Notes on a minibinder for Haliea lysozyme

The target is lysozyme from Haliea, possibly a single domain of it: MIRRRALALATTASLIAGFEGLHTVAYKDPVGIPTACFGMTEGVELGQEYTEAECEEHLFEKVIGYQRAVRERVEVPLTTNQLAAFTSFTYNVGTGALETSTLLRKLNQGDYEGACNELPRWKYGTVLGVKVVLPGLVKRREVERELCLEGVG

The binder is a 68-residue minibinder, and its starting sequence, the first template, is: DDDDDDDDDDDRRKRRIYRFFLPAIRAAGSSEDLDEVLSNLATVFKNHNLDSDSLTERAFAEFVRRIQ

Predicted starting complex, target first:
């Protein structure tokens, strides 16, 4: 069990690092929040610098937290790859979105394939009050779905 | 999409992913455990269009050194 969690953490963190990109110098996001690393905002001051190692440590801390959040809400067994896929997803959309999702409902009913196939629906962002498809989210969801389905059966 | 920039970024991403997997590689207690770890490593590399041959060799070499 602990080995599967560790492998799922490595897999999840690796996917997220590839999706998010690395910013070792803190900048202001569009809402004005100082942001660094792979999306870190806690304790970040504009212009502050971080080493890549510090960013990676922060990423792992956040992924551990999101993996726990997934495990606490999922009522059925998960493979390593399913845990990684759902953790990567929850990192991106947030625990609140997971809690109310059709994905989680299907998953807790034992419909693994149906839950995996819910992932592509999460491809939208809001730009100036308008809901639009974000190509980056489409690609993330495909990677996550493929990983999720590799665990089915 | 400059070829030179892509190559440097690929190498940086490969090394980062390998570092993320080191704890799982080090925790492998058998060749079967290592096969599972290497399968996931390869899947991540494939999904990001990265060549995994050299890092797979490194992971295997570290495993062999550890069990000797």

Every structure and every change in binding described here is computed; none has been measured.

1. The first variant combines two changes on the binder: F to N at position 21, in helix 1, and N to S at position 47, in helix 2. In the template, F21 lies against the target's L7, A10 and T11, while N47 touches the target's V143. Binding of the target by this binder after the two changes is predicted to deteriorate greatly. The model no longer places the complex with confidence, so new contacts cannot be read. A likely reason is that asparagine is smaller and more polar than the aromatic ring it replaces among largely nonpolar neighbors. The changes are not separated, and the template stays as it was.

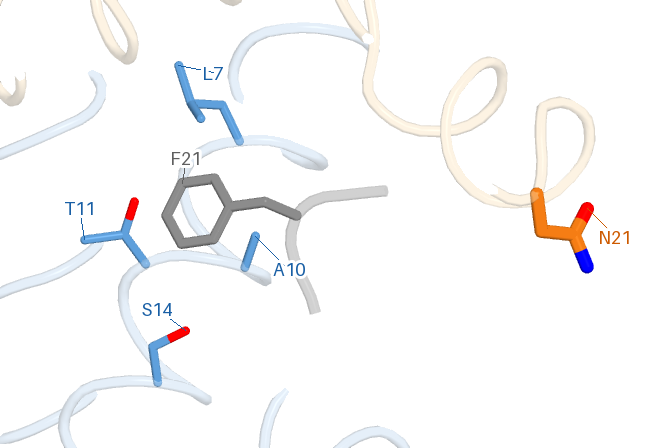
Close-up of F21N laid onto the earlier design's pose, with the old side chain in gray, the new one in orange and the target's L7, A10, T11 and S14 in blue. Here and below, any dashes link polar atoms that lie close in one sampled model; the text follows the consensus of the predictions, so the two can differ.

2. The next variant changes A to L at position 24, in helix 1, and D to V at position 33, in helix 2. The binder's A24 sits on the target's L7, and its D33 forms a salt bridge with the target's R3. The variant shows strongly reduced predicted binding to the target. Again the modelled pose is too uncertain to give contacts for either new residue. Leucine is much larger than alanine, so crowding beside L7 is one possible cause, though the pair does not show which change matters. Neither is carried forward.

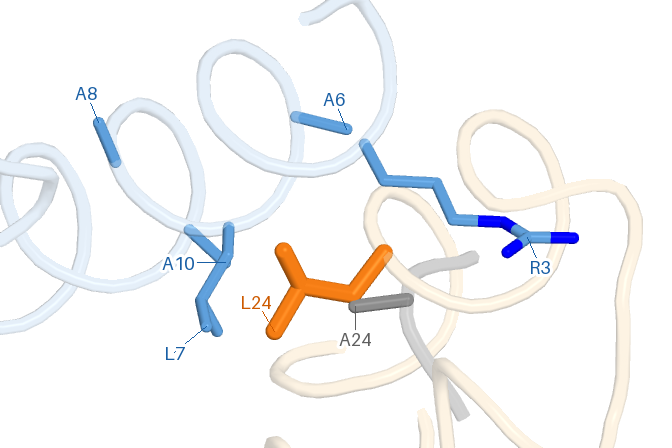
Close-up of A24L laid onto the earlier design's pose, with the target's R3, A6, L7, A8 and A10.

3. Here two neighbors in helix 1 change: R to Y at position 19 and F to R at position 20. The template's R19 forms salt bridges with the target's E52 and E56; F20 rests on the target's A13, S14, E56, L59 and F60. If both changes are introduced, the predicted verdict for binding is no clear change. Y19 has no steady contact with the target. R20 keeps A13, S14 and F60, hydrogen-bonds to S14 and forms a salt bridge with E56. The new positive charge at position 20 may offset the one lost at position 19. The template is kept without these changes.

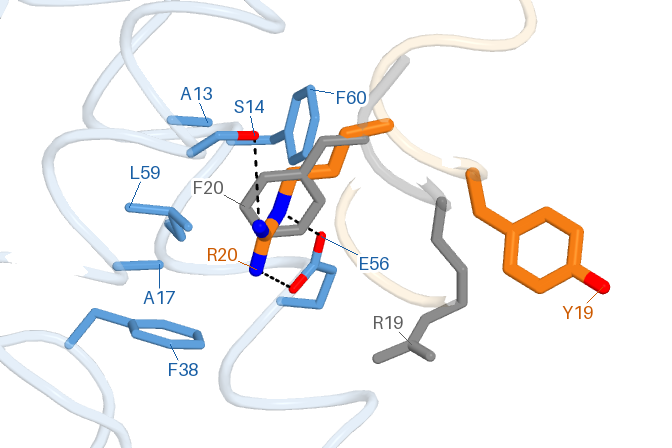
Close-up of F20R and R19Y, with the target's A13, S14, A17, F38, E56, L59 and F60.

4. This variant changes F to L at position 20 and N to I at position 40, in helix 2. F20 has the contacts just described. N40 lies against the target's L7 and hydrogen-bonds to the target's T11 and N81. Binding of the target by this binder after these changes is predicted to be far worse. No reliable pose emerges, so the fate of the contacts is unknown. Isoleucine's side chain cannot hydrogen-bond, which may leave T11 and N81 without their partner, but the pair alone cannot assign the blame. The template does not change.

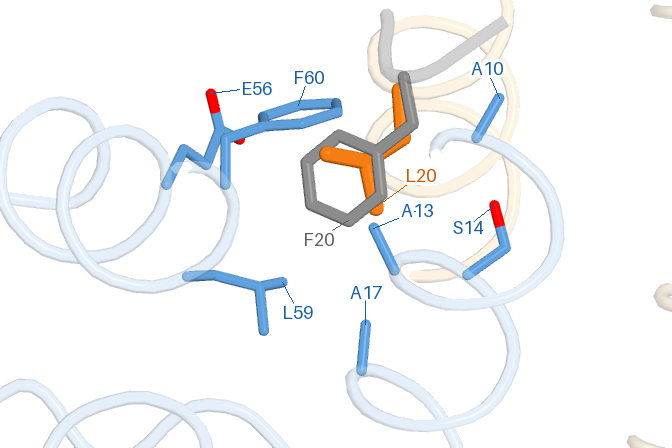
Close-up of F20L, with the target's A10, A13, S14, A17, E56, L59 and F60.

5. F to L at position 20 appears again, this time with H to F at position 48, near the end of helix 2. The template's H48 touches the target's L15 and G18. The variant shows greatly improved predicted binding to the target. L20 keeps contact with S14, E56 and F60, and F48 holds L15 and G18 while adding the target's F19. Elsewhere, the binder's F21 gains S14, and its R16 loses a salt bridge with E56. The aromatic, less polar side chain at position 48 probably suits L15 and F19 better than histidine does, but the gain belongs to the pair. Both changes enter the template, which now carries L20 and F48.

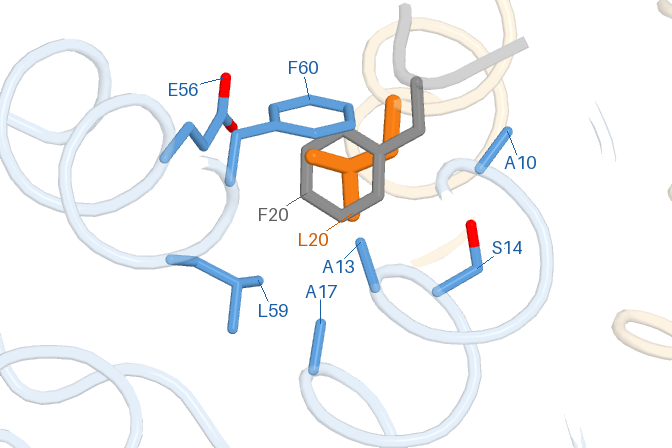
Close-up of F20L, with the target's A10, A13, S14, A17, E56, L59 and F60.

6. The changes here are R to I at position 16, in helix 1, and E to R at position 57, in helix 3. R16 lies against the target's L22 and F38 and forms a salt bridge with the target's E52; E57 has no steady contact with the target. If the two are introduced, the predicted verdict for binding is improvement, of plain size. I16 keeps both L22 and F38 but gives up the salt bridge, and R57 still makes no steady contact. A nonpolar side chain probably suits L22 and F38, although a contribution from position 57 cannot be excluded. Both changes are carried forward.

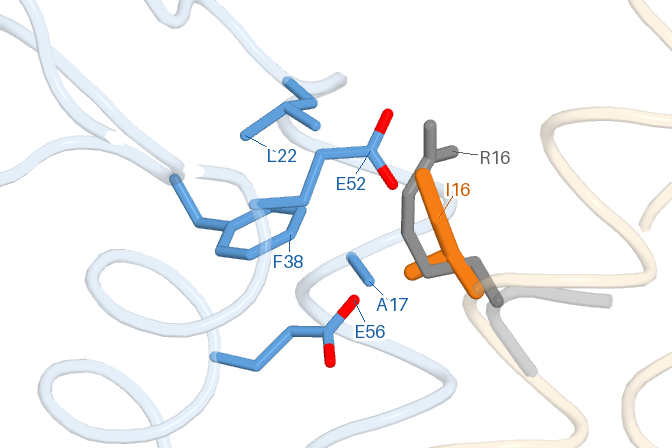
Close-up of R16I, with the target's A17, L22, F38, E52 and E56.

7. This variant changes R to F at position 13, in helix 1, and N to Q at position 40. R13 has no steady contact with the target, while N40 still touches L7 and hydrogen-bonds to T11 and N81. Binding of the target by this binder after the changes is predicted to deteriorate. F13 does reach the target's A17 and G18, but Q40 keeps only L7 and the hydrogen bond to N81. The binder's I16 also loses L22, while its D33 leaves M1 and forms a salt bridge with R3. The longer side chain of glutamine may fit less well at position 40 than asparagine. The template is unchanged.

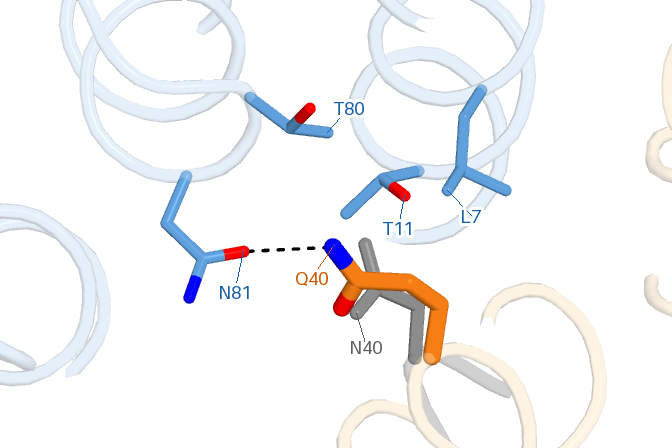
Close-up of N40Q, with the target's L7, T11, T80 and N81.

8. N to Q at position 40 returns, now paired with K to R at position 46, also in helix 2. N40 has the same contacts as before, and K46 has none that are steady. The variant shows reduced predicted binding to the target. Q40 touches L7 and T11 and keeps hydrogen bonds to both T11 and N81; R46 remains without steady contact. Two contacts disappear elsewhere: the binder's V37 with the target's I2, and its V44 with L15. The local contacts at position 40 do not explain the loss, though glutamine's extra length may shift the fit nearby. Neither change is kept.

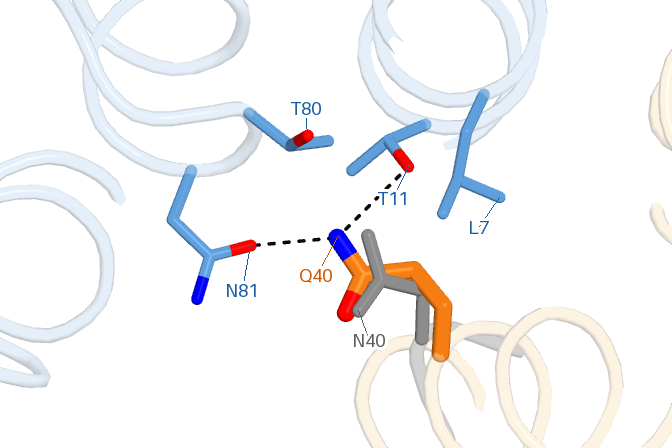
Close-up of N40Q from the variant that also carries K46R, with the target's L7, T11, T80 and N81.

9. Next come R to A at position 26, late in helix 1, and D to Q at position 33. R26 has no steady contact with the target. In the current template, the side chain of D33 hydrogen-bonds to the backbone of the target's M1 and I2. If both changes are introduced, the predicted verdict for binding is no clear change. A26 makes no steady contact either, and Q33 moves to R3, which it touches and hydrogen-bonds. Glutamine is neutral but still polar, which may be why it finds a substitute partner. The template keeps R26 and D33.

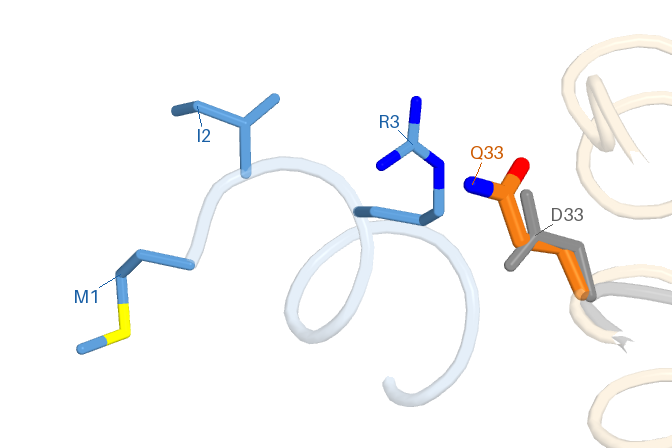
Close-up of D33Q, with the target's M1, I2 and R3.

10. This variant changes I to H at position 16 and D to W at position 33. The template's I16 rests on the target's L22 and F38, and D33 makes the backbone hydrogen bonds to M1 and I2. Binding of the target by this binder after the changes is predicted to be far worse. The complex has no dependable modelled pose, so neither new residue can be given contacts. Histidine is more polar than isoleucine and may suit L22 and F38 poorly, but tryptophan at position 33 could equally be responsible. The template stays the same.

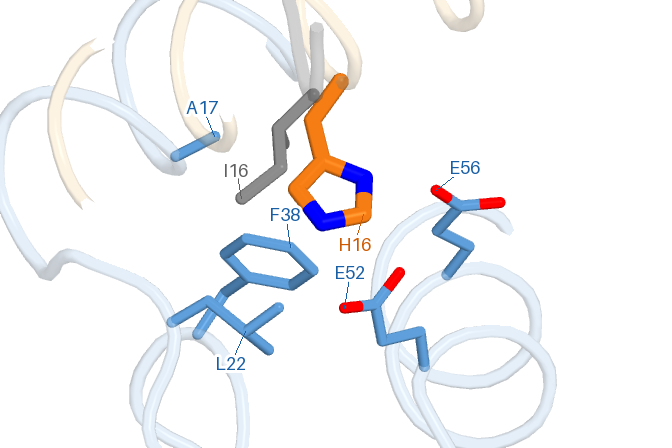
Close-up of I16H, with the target's A17, L22, F38, E52 and E56.

11. R to F at position 15, in helix 1, is combined with E to D at position 36, in helix 2. R15 forms a salt bridge with the target's E52, and E36 lies against the target's L7. The variant shows reduced predicted binding to the target. F15 has no steady contact, and D36 has only a marginal one with L7. The binder's D33 trades M1 and I2 for a salt bridge with R3, and its P23 gains F60. Loss of the positive charge facing E52 is a plausible cause, with the shorter side chain at position 36 a possible contributor. Both changes are dropped.

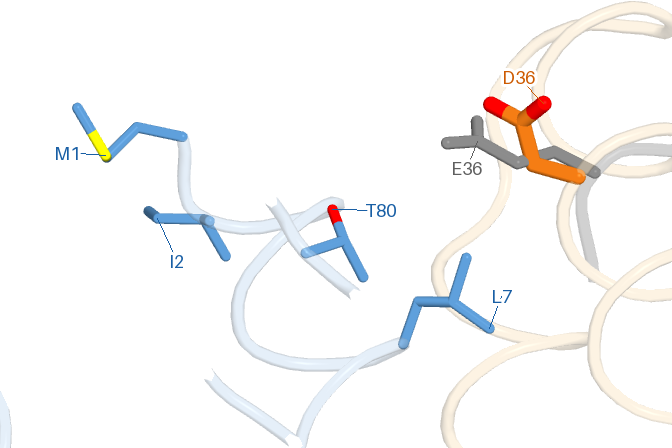
Close-up of E36D, with the target's M1, I2, L7 and T80.

12. Position 15 changes again, from R to G, together with D to T at position 33. In the template, R15 pairs with E52, and D33 hydrogen-bonds to the backbone of M1 and I2. If these changes are introduced, the predicted verdict for binding is severe impairment. The model gives no trustworthy placement, and the new contacts are unknown. Glycine has no side chain with which to answer the negative charge of E52, which may contribute; the effect of threonine is not isolated. The template is not altered.

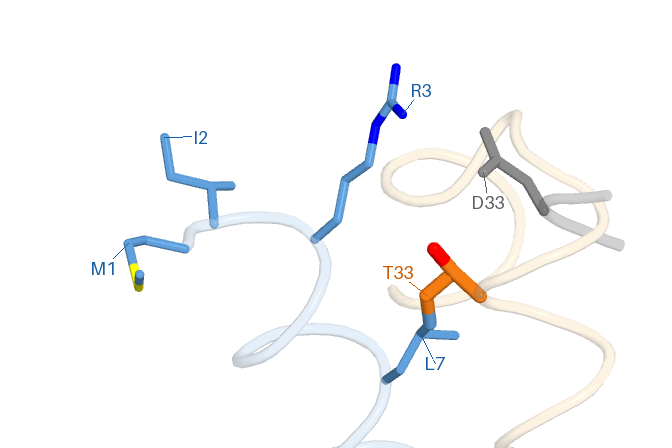
Close-up of D33T, with the target's M1, I2, R3 and L7.

13. The changes are F to V at position 21 and V to T at position 44, in helix 2. F21 now touches the target's L7, A10, T11 and S14, and V44 touches the target's S14 and L15. Binding of the target by this binder after both changes is predicted to deteriorate greatly. The modelled pose is again too uncertain for contacts to be listed. Valine is smaller than phenylalanine and has no ring, so it probably covers less of this surface. Threonine's added polarity beside L15 may also matter. The template keeps F21 and V44.

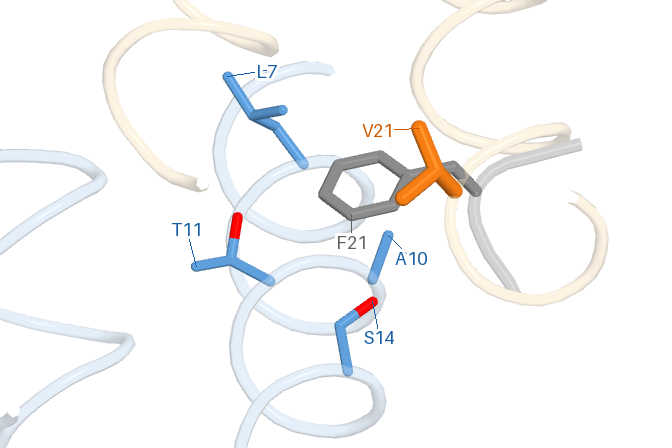
Close-up of F21V, with the target's L7, A10, T11 and S14.

14. A to K at position 27, near the end of helix 1, joins N to D at position 40. A27 has only a slight contact with the target's I2; N40 holds L7, T11 and N81 as before. The variant shows strongly reduced predicted binding to the target. No confident arrangement of the complex remains from which to read contacts. Aspartate brings a negative charge to a place where a neutral side chain had been hydrogen-bonding, which may be unfavorable, but lysine at position 27 is not ruled out as the cause. Neither change is carried forward.

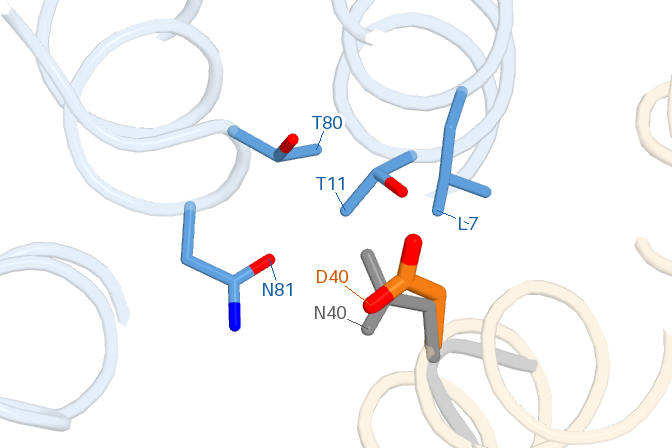
Close-up of N40D laid onto the earlier design's pose, with the target's L7, T11, T80 and N81.

15. This variant changes I to L at position 17, in helix 1, and E to Y at position 36. I17 touches the target's S14, and E36 touches L7. If the pair is introduced, the predicted verdict for binding is severe impairment. Yet L17 still meets S14, and Y36 still meets L7. The losses lie elsewhere: N40 no longer hydrogen-bonds to N81, and V44 no longer reaches L15. Tyrosine's bulk may disturb the surrounding fit, but the contacts do not account for so large a drop. The template remains as it was.

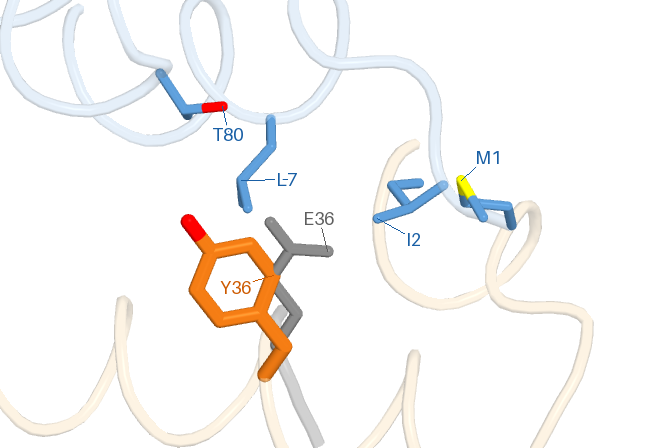
Close-up of E36Y, with the target's M1, I2, L7 and T80.

16. Two changes fall in helix 2: T to R at position 43 and F to A at position 45. T43 has only faint contact with the target's L147 and E150, and F45 has no steady contact. Binding of the target by this binder after the changes is predicted to improve plainly. R43 now lies against L147 and forms a salt bridge with E150, while A45 stays clear of the target. Some contacts are lost: D33 with M1, E36 with L7, and V37 with I2. The opposite charges of R43 and E150 are the likely source of the gain, though F45A is not tested apart. Both changes join the template.

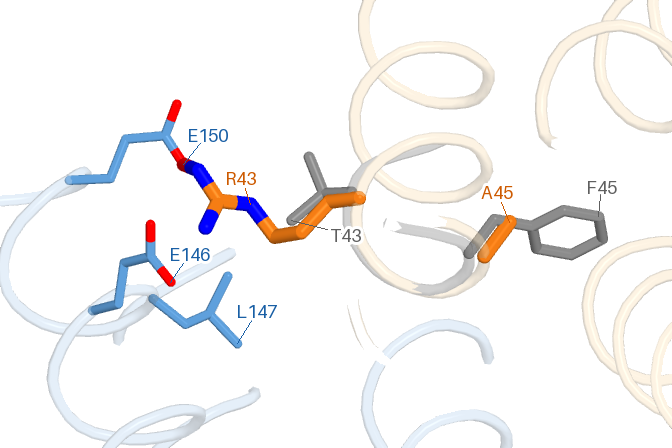
Close-up of T43R and F45A, with the target's E146, L147 and E150.

17. F to I at position 21 is tried with A to Q at position 24. F21 rests on the target's L7, A10, T11 and S14, and A24 on L7. The variant shows strongly reduced predicted binding to the target. I21 keeps A10 and S14 but loses L7 and T11. Q24 touches A6 and L7, and E36 regains L7, while N40 loses its hydrogen bond to N81. Isoleucine lacks the aromatic ring and probably fills this site less well, although the larger residue at position 24 may also do harm. The template is retained.

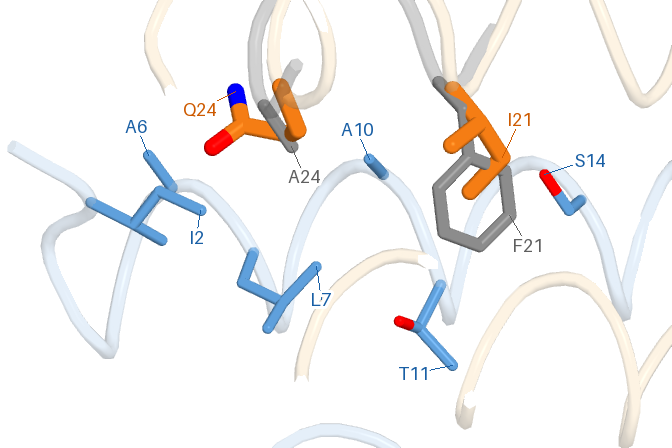
Close-up of F21I and A24Q, with the target's I2, A6, L7, A10, T11 and S14.

18. This variant changes D to K at position 11, at the start of helix 1, and D to E at position 33. Neither residue has a steady contact with the target in the current template. If both are introduced, the predicted verdict for binding is no clear change. K11 still makes no steady contact, whereas E33 touches R3 and forms a salt bridge with it. Opposite charges explain the new contact, but it brings no visible overall benefit. The template keeps D11 and D33.

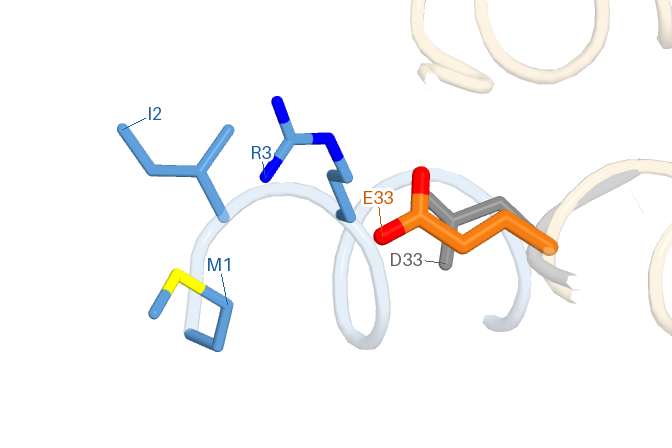
Close-up of D33E, with the target's M1, I2 and R3.

The overall best is therefore the template carrying R16I, F20L, T43R, F45A, H48F and E57R, predicted to bind far better than the starting design: DDDDDDDDDDDRRKRIIYRLFLPAIRAAGSSEDLDEVLSNLARVAKNFNLDSDSLTRRAFAEFVRRIQ

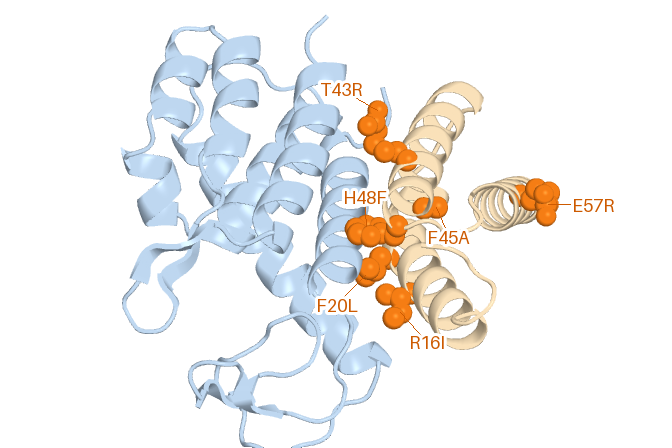
The whole final complex, with the target in pale blue, the binder in pale orange and the side chains that differ from the start shown as orange spheres.

What this target wants from a binder, as far as these predictions go, is a mostly nonpolar face with a few well-placed polar and charged side chains. At position 21 they favor phenylalanine against the target's L7, A10, T11 and S14: asparagine, valine and isoleucine all appear in much weaker variants, though always with a second change. Leucine at position 20 and phenylalanine at position 48 work well together, and isoleucine at position 16 suits L22 and F38. Position 24 is best left small, since both larger residues tried there come with large losses.

Position 40 favors asparagine, which touches L7 and hydrogen-bonds to T11 and N81. Isoleucine, aspartate and glutamine all accompany losses, and glutamine does so even when both hydrogen bonds survive.

The target's acidic residues favor positive partners: R43 for E150, R15 for E52, and R19 for E52 and E56. The case for R19 is weaker, because its loss is tolerated when arginine is placed at position 20. Position 33 is more forgiving, with glutamine and glutamate about level with aspartate, but valine, tryptophan and threonine occur only in much weaker pairs.

The predictions advise against shrinking F21, enlarging A24, replacing N40 or removing the positive charge at position 15. Because every variant joins two changes, these remain leanings, best checked one change at a time.